The surface that this nanobody covers on the YcgL domain-containing protein EDC23_2505 of Thiohalophilus combines a hydrophobic patch, formed by strand and helix side chains, with an acidic loop, the polar end of a helix and the start of the chain. All effects and structures described here are computed expectations, not measurements, and real binding may differ.

Target sequence: MNAVSCYVYRSRRKPGTYVYLPVENDWSDVPEHIQQILGETEQFLELALTPERQLALCTGADVIAAIQEQGFYLQMPPGDKSVTSL

Starting nanobody: QVQLQESGGGLVQPGGSLRLSCAASGGTINRGYYSWVRQAPGEGREWVSSIKGRGGRTFYADSVKGRFTIARDNVKNTLYLLMDSLKSDDTAVYYCAKVFSPGNLDPFAHWGQGTQVTVSS

Folding the sequences together gives this model.
């Protein structure tokens, strides 16, 4: 089964908030206002994704589609709407 | 979703040049990554080149460095692959797609019909 490598960063300011990037430390597709809301981040893990991968709030397919479409995937804790209007 | 259509293939002599086009619709090419890959008869697909939509950073397979140039035109919403110094080994169907990351095949990308490039004496 083929997989793609993904780099996951967590926000120190907003616990439970993660950003998935396709290239290590390349934030250029992440809108500036989202970066400001997240504040300081740290790399949490490198993740191999397949579409079937089950994640806490979504699937690997969701992450792959988001990254292909916009260049990143933002995971917020349930009920957090601070950046969902985008 | 962005949809991409290849064109511009043809028959050229060794040492010749060709420009392939990858026209986008249903979205813009200013985010994410885009790749050209190629497939020779009876072989698997081979990554050729990638470009980042934002900022335009480019990436090339060693086999094409110095000969091929990937480019984009955001006004025409089109990607290009400019191929110079063509060799018989470049004969293949060429495909473009929006991809997860540069430098590799994306097994989950949606590839079109492609455009045939034939380099022959």
């Amino acid at each position: 089964m083929n997989a793609v490598s993904c780099y996951v960063y967590r926000s120190r300011r907003k616990p439970g908030t993660y950003v998935y990037l396709p290239v290590e430390n390349d934030w250029s597709d992440v809108p500036e206002h989202i970066q400001q809301i997240l504040g300081e981040t740290e790399q949490f893990l490198e993740l191999a994704l397949t579409p079937e991968r089950q994640l806490a709030l979504c699937t690997g397919a969701d992450v792959i589609a988001a990254i292909q479409e916009q260049g990143f995937y933002l995971q917020m804790p349930p009920g957090d709407k601070s950046v969902t209007s985008l | 979703q962005v949809q991409l259509q290849e064109s511009g293939g043809g028959l050229v002599q060794p040492g010749g040049s060709l420009r392939l086009s990858c026209a986008a619709s249903g979205g813009t090419i200013n985010r994410g990554y885009y790749s050209w890959v190629r497939q020779a008869p009876g072989e698997g697909r081979e990554w050729v080149s990638s470009i980042k939509g934002r900022g335009g950073r480019t990436f090339y397979a060693d086999s094409v460095k110095g000969r091929f140039t990937i480019a984009r035109d955001n006004v025409k919403n089109t990607l290009y692959l400019l191929m110079d110094s063509l060799k018989s080994d470049d004969t293949a169907v060429y495909y473009c797609a929006k991809v997860f990351s540069p430098g590799n095949l994306d097994p989950f990308a949606h590839w079109g019909q492609g455009t045939q490039v034939t380099v022959s004496s």

Residues are numbered sequentially along each chain, without an antibody numbering scheme. Each trial makes one change to the baseline, the best design up to that point.

## Trial 1: Tyr33Arg

The Tyr33Arg variant is predicted to interact far more weakly than the baseline. In CDR1, Tyr33 rests against target Val23 and hydrogen bonds to target Asp26. Arginine could complement the acid but lacks the ring, which may matter more. The variant cannot be placed reliably, so its contacts are unknown.

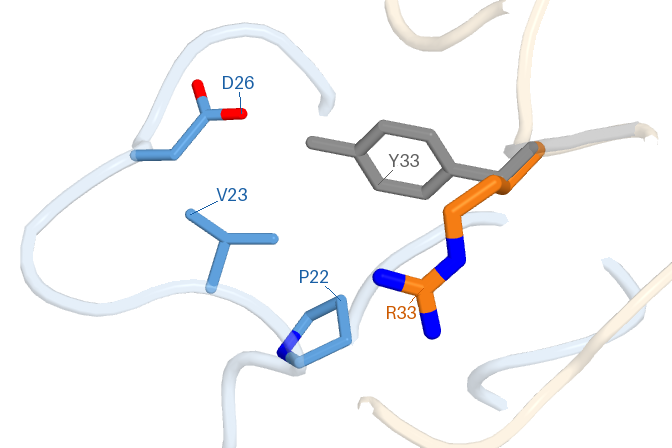
Tyr33Arg laid onto the earlier pose, with the old side chain gray, the new one orange and target Pro22, Val23 and Asp26 blue. The close-ups each come from a single predicted structure, whose polar contacts are dashed; the text follows the consensus of the predictions, so the two can differ.

## Trial 2: Asp106Ser

The predicted effect of Asp106Ser on binding is about neutral, and the baseline stands. This CDR3 position gives up its hydrogen bond to target Gln68, and serine finds no lasting partner, which suggests that the bond contributes little.

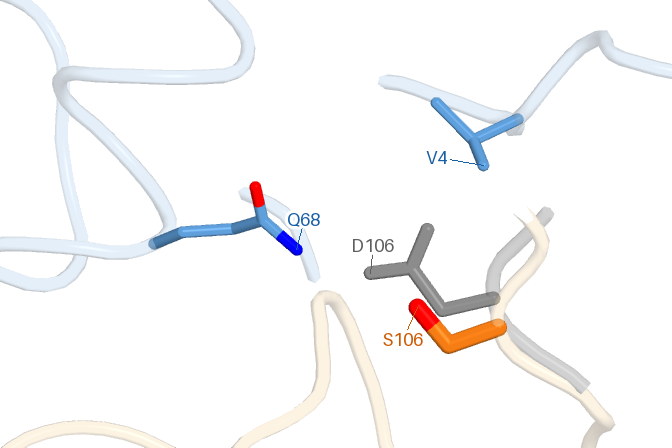
Asp106Ser with target Val4 and Gln68.

## Trial 3: Asp106Ile

For Asp106Ile, the computed binding outlook is positive, and the change enters the baseline. Isoleucine trades the hydrogen bond to target Gln68 for packing against target Asn2, while binder Phe108 shifts from target Ala3 and Val4 toward Ile67 and Gln68 of the helix. Both the new packing and this shift may contribute.

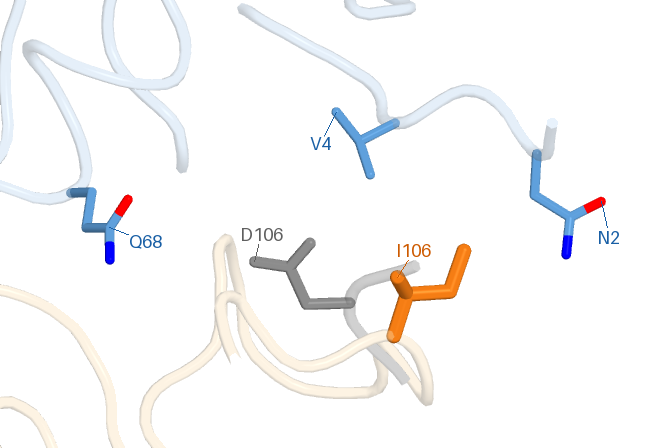
Asp106Ile with target Asn2, Val4 and Gln68.

## Trial 4: Ile106Asn

With Ile106Asn in the binder, predicted binding worsens. Asparagine loses the contact with target Asn2, and binder Phe108 leaves target Ile67 and Gln68 to return to Val4. A polar side chain of similar size apparently cannot stand in for isoleucine.

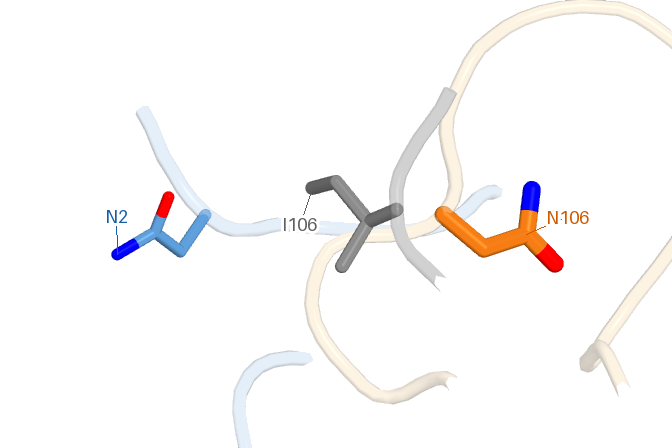
Ile106Asn with target Asn2.

## Trial 5: Arg31Phe

The interaction made by the Arg31Phe variant is expected to gain strength, and the change is carried forward. In CDR1, arginine lies against target Asp29 and Gln70 without forming a salt bridge, whereas phenylalanine lies against target Glu69 and Gln70. A flat ring may cover the aliphatic parts of these side chains better.

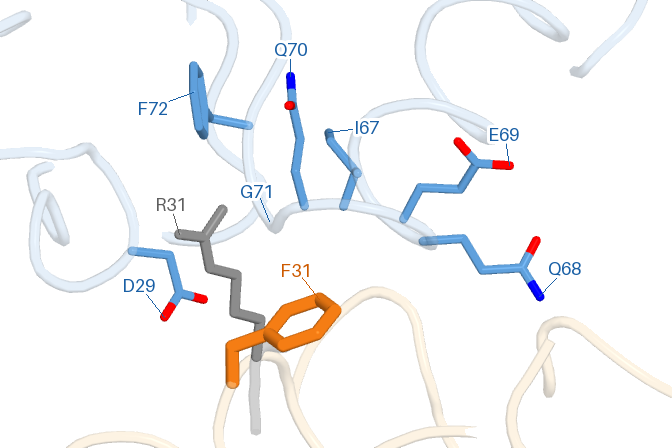
Arg31Phe with target Asp29 and Ile67 through Phe72.

## Trial 6: Phe108Met

The modelled effect of Phe108Met on binding is a large reduction. The CDR3 ring spans Ile64, Ile67 and Gln68 on the target helix, but methionine retains only Gln68. A flexible chain seems a poor substitute for a broad face over the two isoleucines.

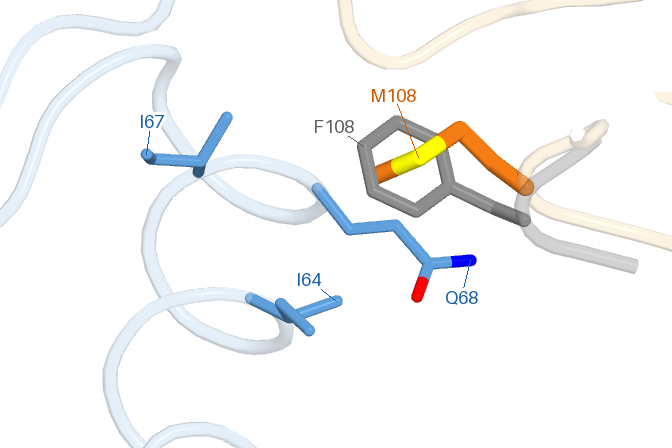
Phe108Met with target Ile64, Ile67 and Gln68.

## Trial 7: Phe108Leu

For Phe108Leu, the predicted binding outlook is strongly negative. Leucine also keeps target Gln68 and loses both isoleucines, although binder Ile106 gains a contact with target Val4. Hydrophobicity alone appears insufficient without the reach of the ring, so Phe108 stays.

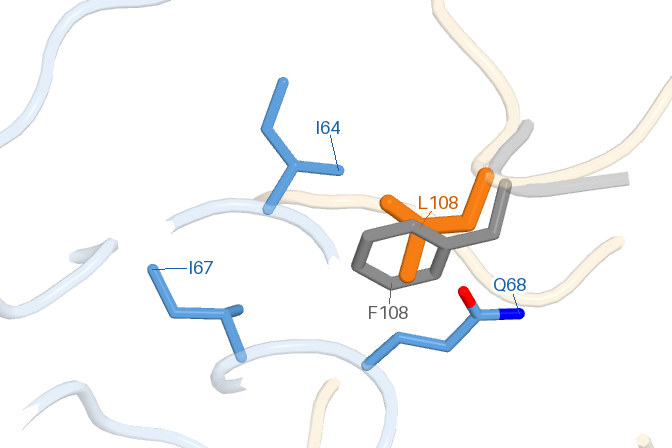
Phe108Leu with target Ile64, Ile67 and Gln68.

## Trial 8: Ile106Ser

With Ile106Ser, computed binding worsens sharply. Packing on target Asn2 disappears, binder Phe100 loses target Cys6 and Leu49, and binder Phe108 loses target Ile67. Serine matches aspartate in trial 2, but the comparison is now with isoleucine, which may help to seat the neighbouring rings.

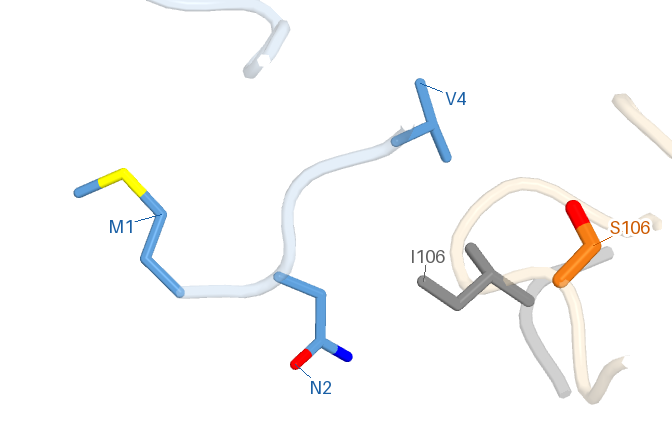
Ile106Ser with target Met1, Asn2 and Val4.

## Trial 9: Phe100Leu

The Phe100Leu variant is predicted to lose much of the baseline's interaction strength. Phe100 of CDR3 sits in the target's hydrophobic patch among Val4, Cys6, Pro22, Leu49, Ile64 and Ile67. Leucine no longer reaches Cys6 or Leu49, and probably leaves the site underfilled.

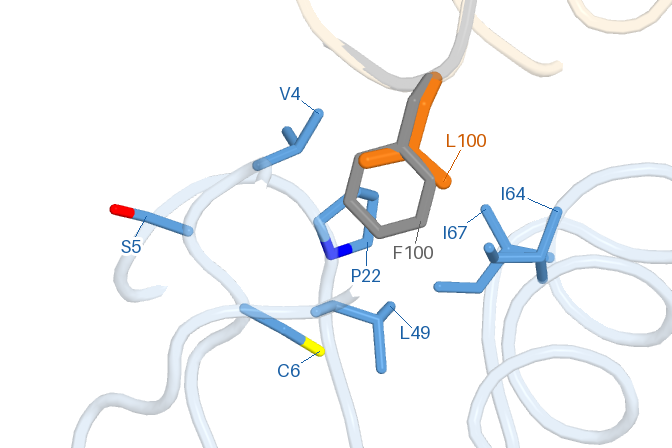
Phe100Leu with target residues including Val4, Cys6, Pro22, Leu49, Ile64 and Ile67.

## Trial 10: Lys52Asn

The expected effect of Lys52Asn on binding is roughly neutral, and lysine is retained. In CDR2, Lys52 forms salt bridges with target Asp26 and Asp29 and a hydrogen bond with target Ser28, while asparagine only hydrogen bonds to Asp29. However, binder Arg57 now pairs with target Asp26 and binder Tyr33 meets target Pro22, which may offset the loss.

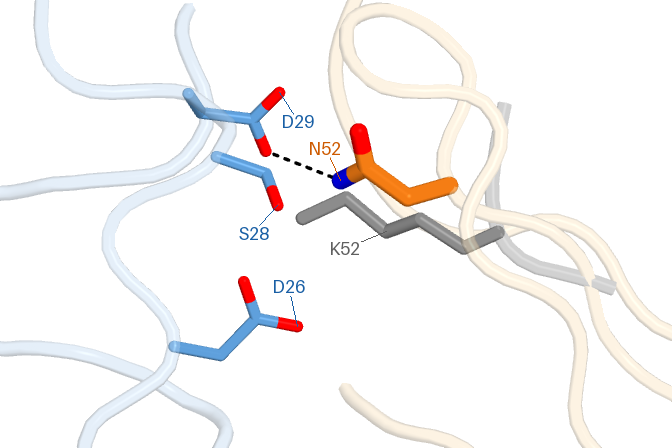
Lys52Asn with target Asp26, Ser28 and Asp29.

## Trial 11: Lys98Tyr

For Lys98Tyr, the modelled binding outlook is very unfavourable. Lys98, at the base of CDR3, donates a hydrogen bond to the backbone of target Gln68. A bulky ring may not fit where the slender lysine does, but no dependable complex emerges to test this idea.

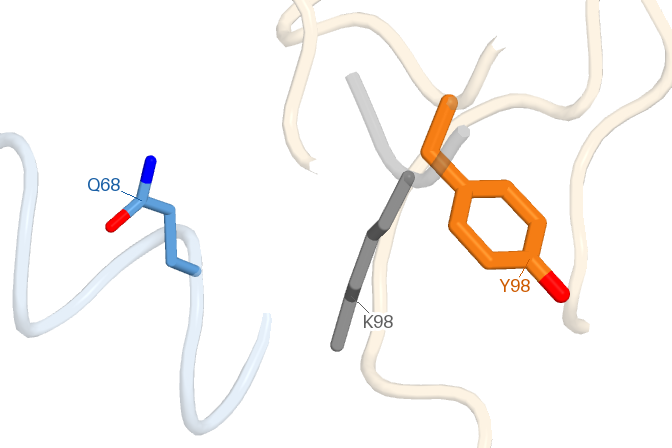
Lys98Tyr with target Gln68.

## Trial 12: Phe100Ile

With Phe100Ile in the binder, predicted binding worsens. Isoleucine keeps target Val4 and Ile64 but loses Cys6, Pro22, Leu49 and Ile67, again suggesting an underfilled site. The contacts do not explain why the penalty is milder than for leucine.

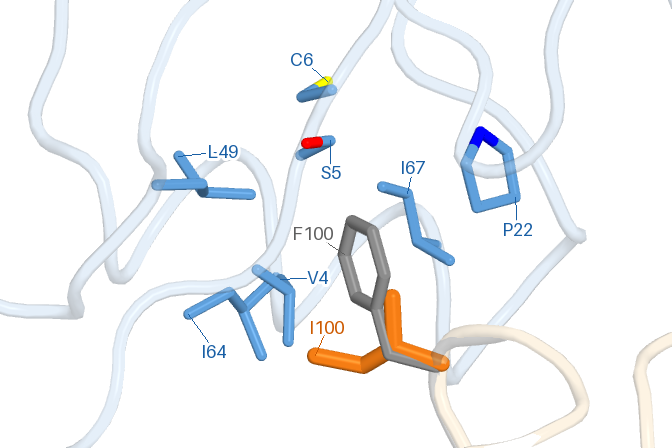
Phe100Ile with target residues including Val4, Cys6, Pro22, Leu49, Ile64 and Ile67.

## Trial 13: Ile106Gly

The interaction made by the Ile106Gly variant is expected to be far weaker than the baseline's. Glycine has no side chain to lay against target Asn2, and binder Phe100 and Phe108 lose the same contacts as in trial 8. The repetition supports a role for isoleucine in positioning CDR3.

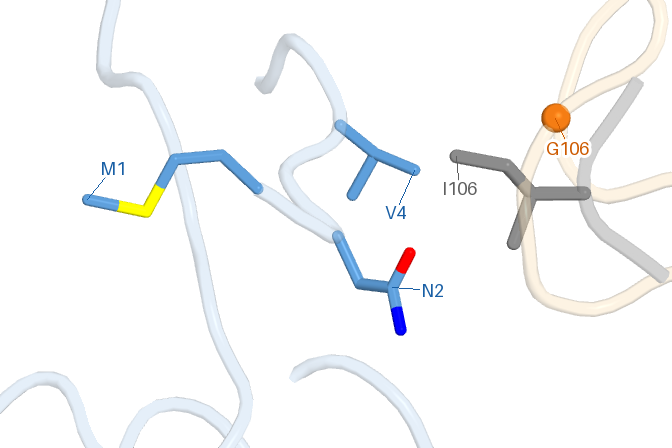
Ile106Gly with target Met1, Asn2 and Val4.

## Trial 14: Gly55Thr

The computed effect of Gly55Thr on binding is an improvement, and the variant becomes the baseline. Glycine at this CDR2 position has no persistent contact with the target, and threonine only grazes target Ser28. So light a touch hardly explains the gain, although replacing glycine may steady the loop.

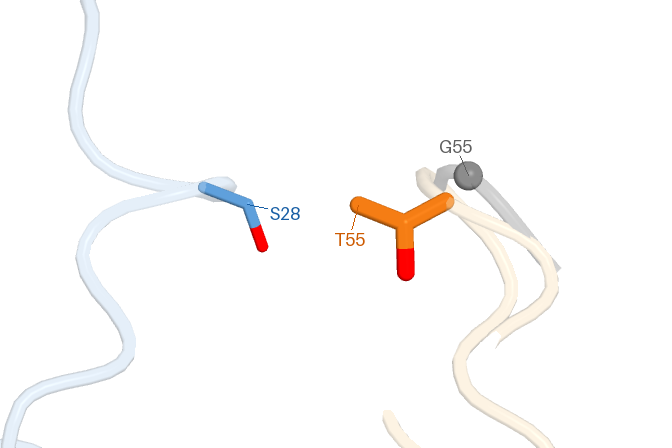
Gly55Thr with target Ser28.

## Trial 15: Lys52Asn alongside Thr55

For Lys52Asn on the new baseline, the predicted binding outlook is strongly negative. Asparagine again replaces the lysine's salt bridges and hydrogen bond with a hydrogen bond to target Asp29. Binder Thr55 bonds to target Ser28, but this time binder Arg57 gains no salt bridge with target Asp26. That missing compensation may explain the contrast with trial 10.

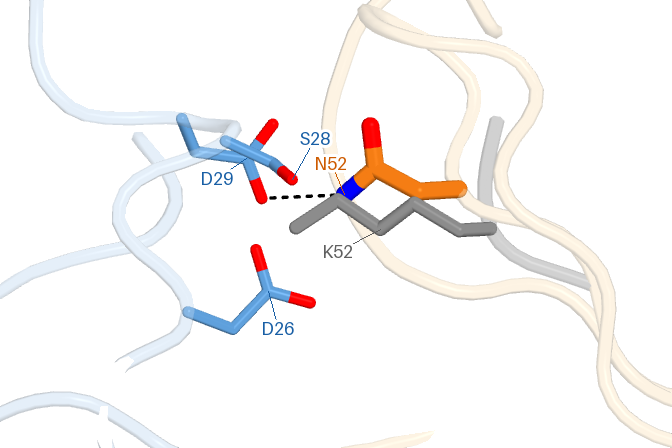
Lys52Asn with target Asp26, Ser28 and Asp29.

## Trial 16: Tyr33Asn

With Tyr33Asn, modelled binding worsens greatly, and the variant has no trustworthy placement on the target. Asparagine is probably too short to cover target Val23 while reaching target Asp26. Together with the arginine result, this suggests that tyrosine's combination of ring and hydroxyl suits the site.

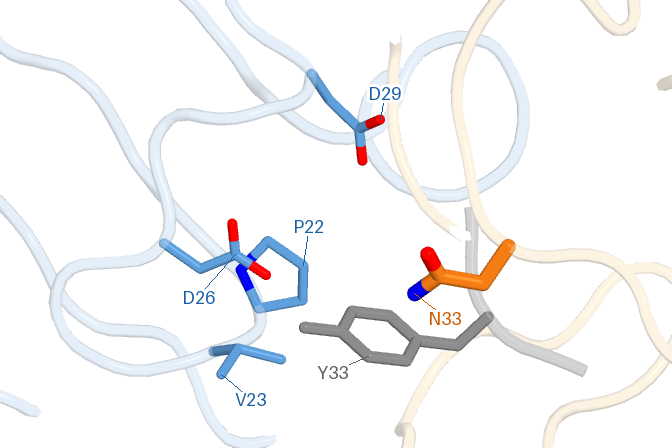
Tyr33Asn with target Pro22, Val23, Asp26 and Asp29.

## Trial 17: Pro102Trp

The Pro102Trp variant is predicted to lose a great deal of strength against the baseline. Pro102 sits against target Val23 and restricts the CDR3 backbone. Tryptophan may crowd the interface or alter the loop, but the complex is too uncertain to distinguish these possibilities.

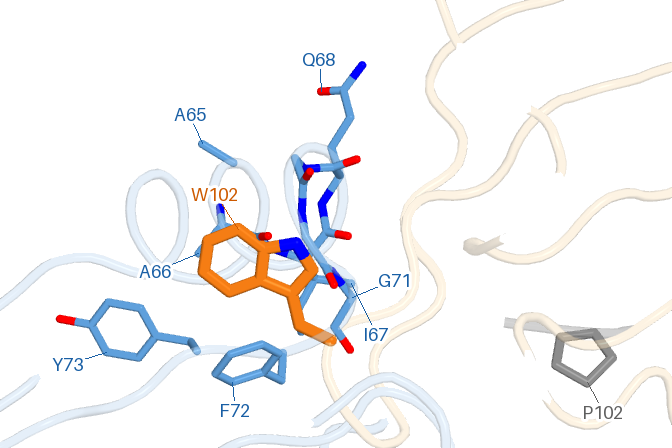
Pro102Trp laid onto the earlier pose, with target Ala65 through Tyr73.

## Trial 18: Lys98Glu

The expected effect of Lys98Glu on binding is a large reduction, so lysine remains. Glutamate touches and hydrogen bonds to target Gln68, but the bond to that residue's backbone is lost, as is the one between binder Gly32 and target Asp29. Glutamate cannot donate to a backbone carbonyl, and nearby target Glu69 may repel it.

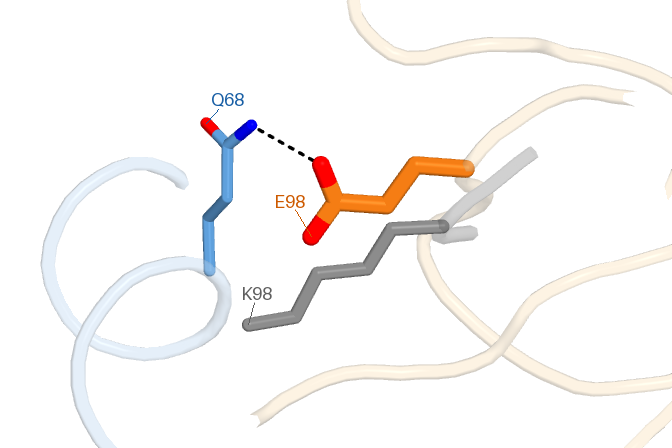
Lys98Glu with target Gln68.

## The design and its interface

The best design of the series is Arg31Phe/Gly55Thr/Asp106Ile, the variant from trial 14. It is predicted to bind far better than the starting nanobody, and its interface is modelled with confidence.

Final sequence: QVQLQESGGGLVQPGGSLRLSCAASGGTINFGYYSWVRQAPGEGREWVSSIKGRTGRTFYADSVKGRFTIARDNVKNTLYLLMDSLKSDDTAVYYCAKVFSPGNLIPFAHWGQGTQVTVSS

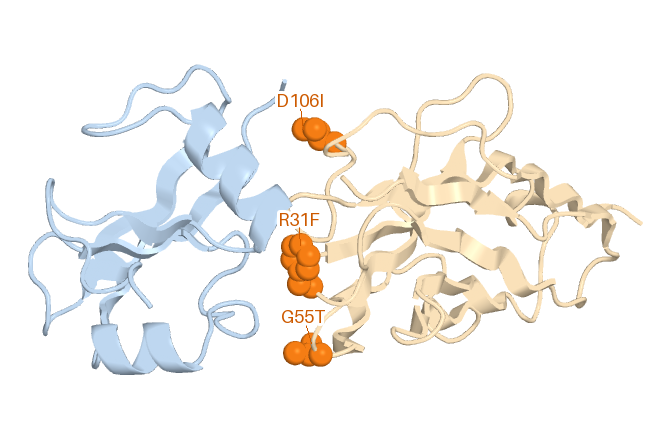
The final complex, with the target pale blue, the binder pale orange and the side chains that differ from the start as orange spheres.

Against this target, the predictions favour aromatic rings at binder positions 100 and 108, one filling the hydrophobic patch and the other covering the helix. Aliphatic replacements fare worse at both. Position 106 prefers isoleucine to glycine or the polar residues tried, and packs against the target's N-terminus, at Met1 in the final model. Phenylalanine is preferred to arginine at binder position 31, and threonine to glycine at 55.

Around this packing, the predictions favour a binder that keeps Lys98 as a donor to the target backbone, and Tyr33 and a compact Pro102 against target Val23. The acidic loop appears to want a positive partner, supplied by binder Lys52 together with Arg54. The changes to avoid are those that remove the interface rings, add bulk at 98 or 102, reverse the charge at 98, or remove the charge at 52 without another residue taking its place.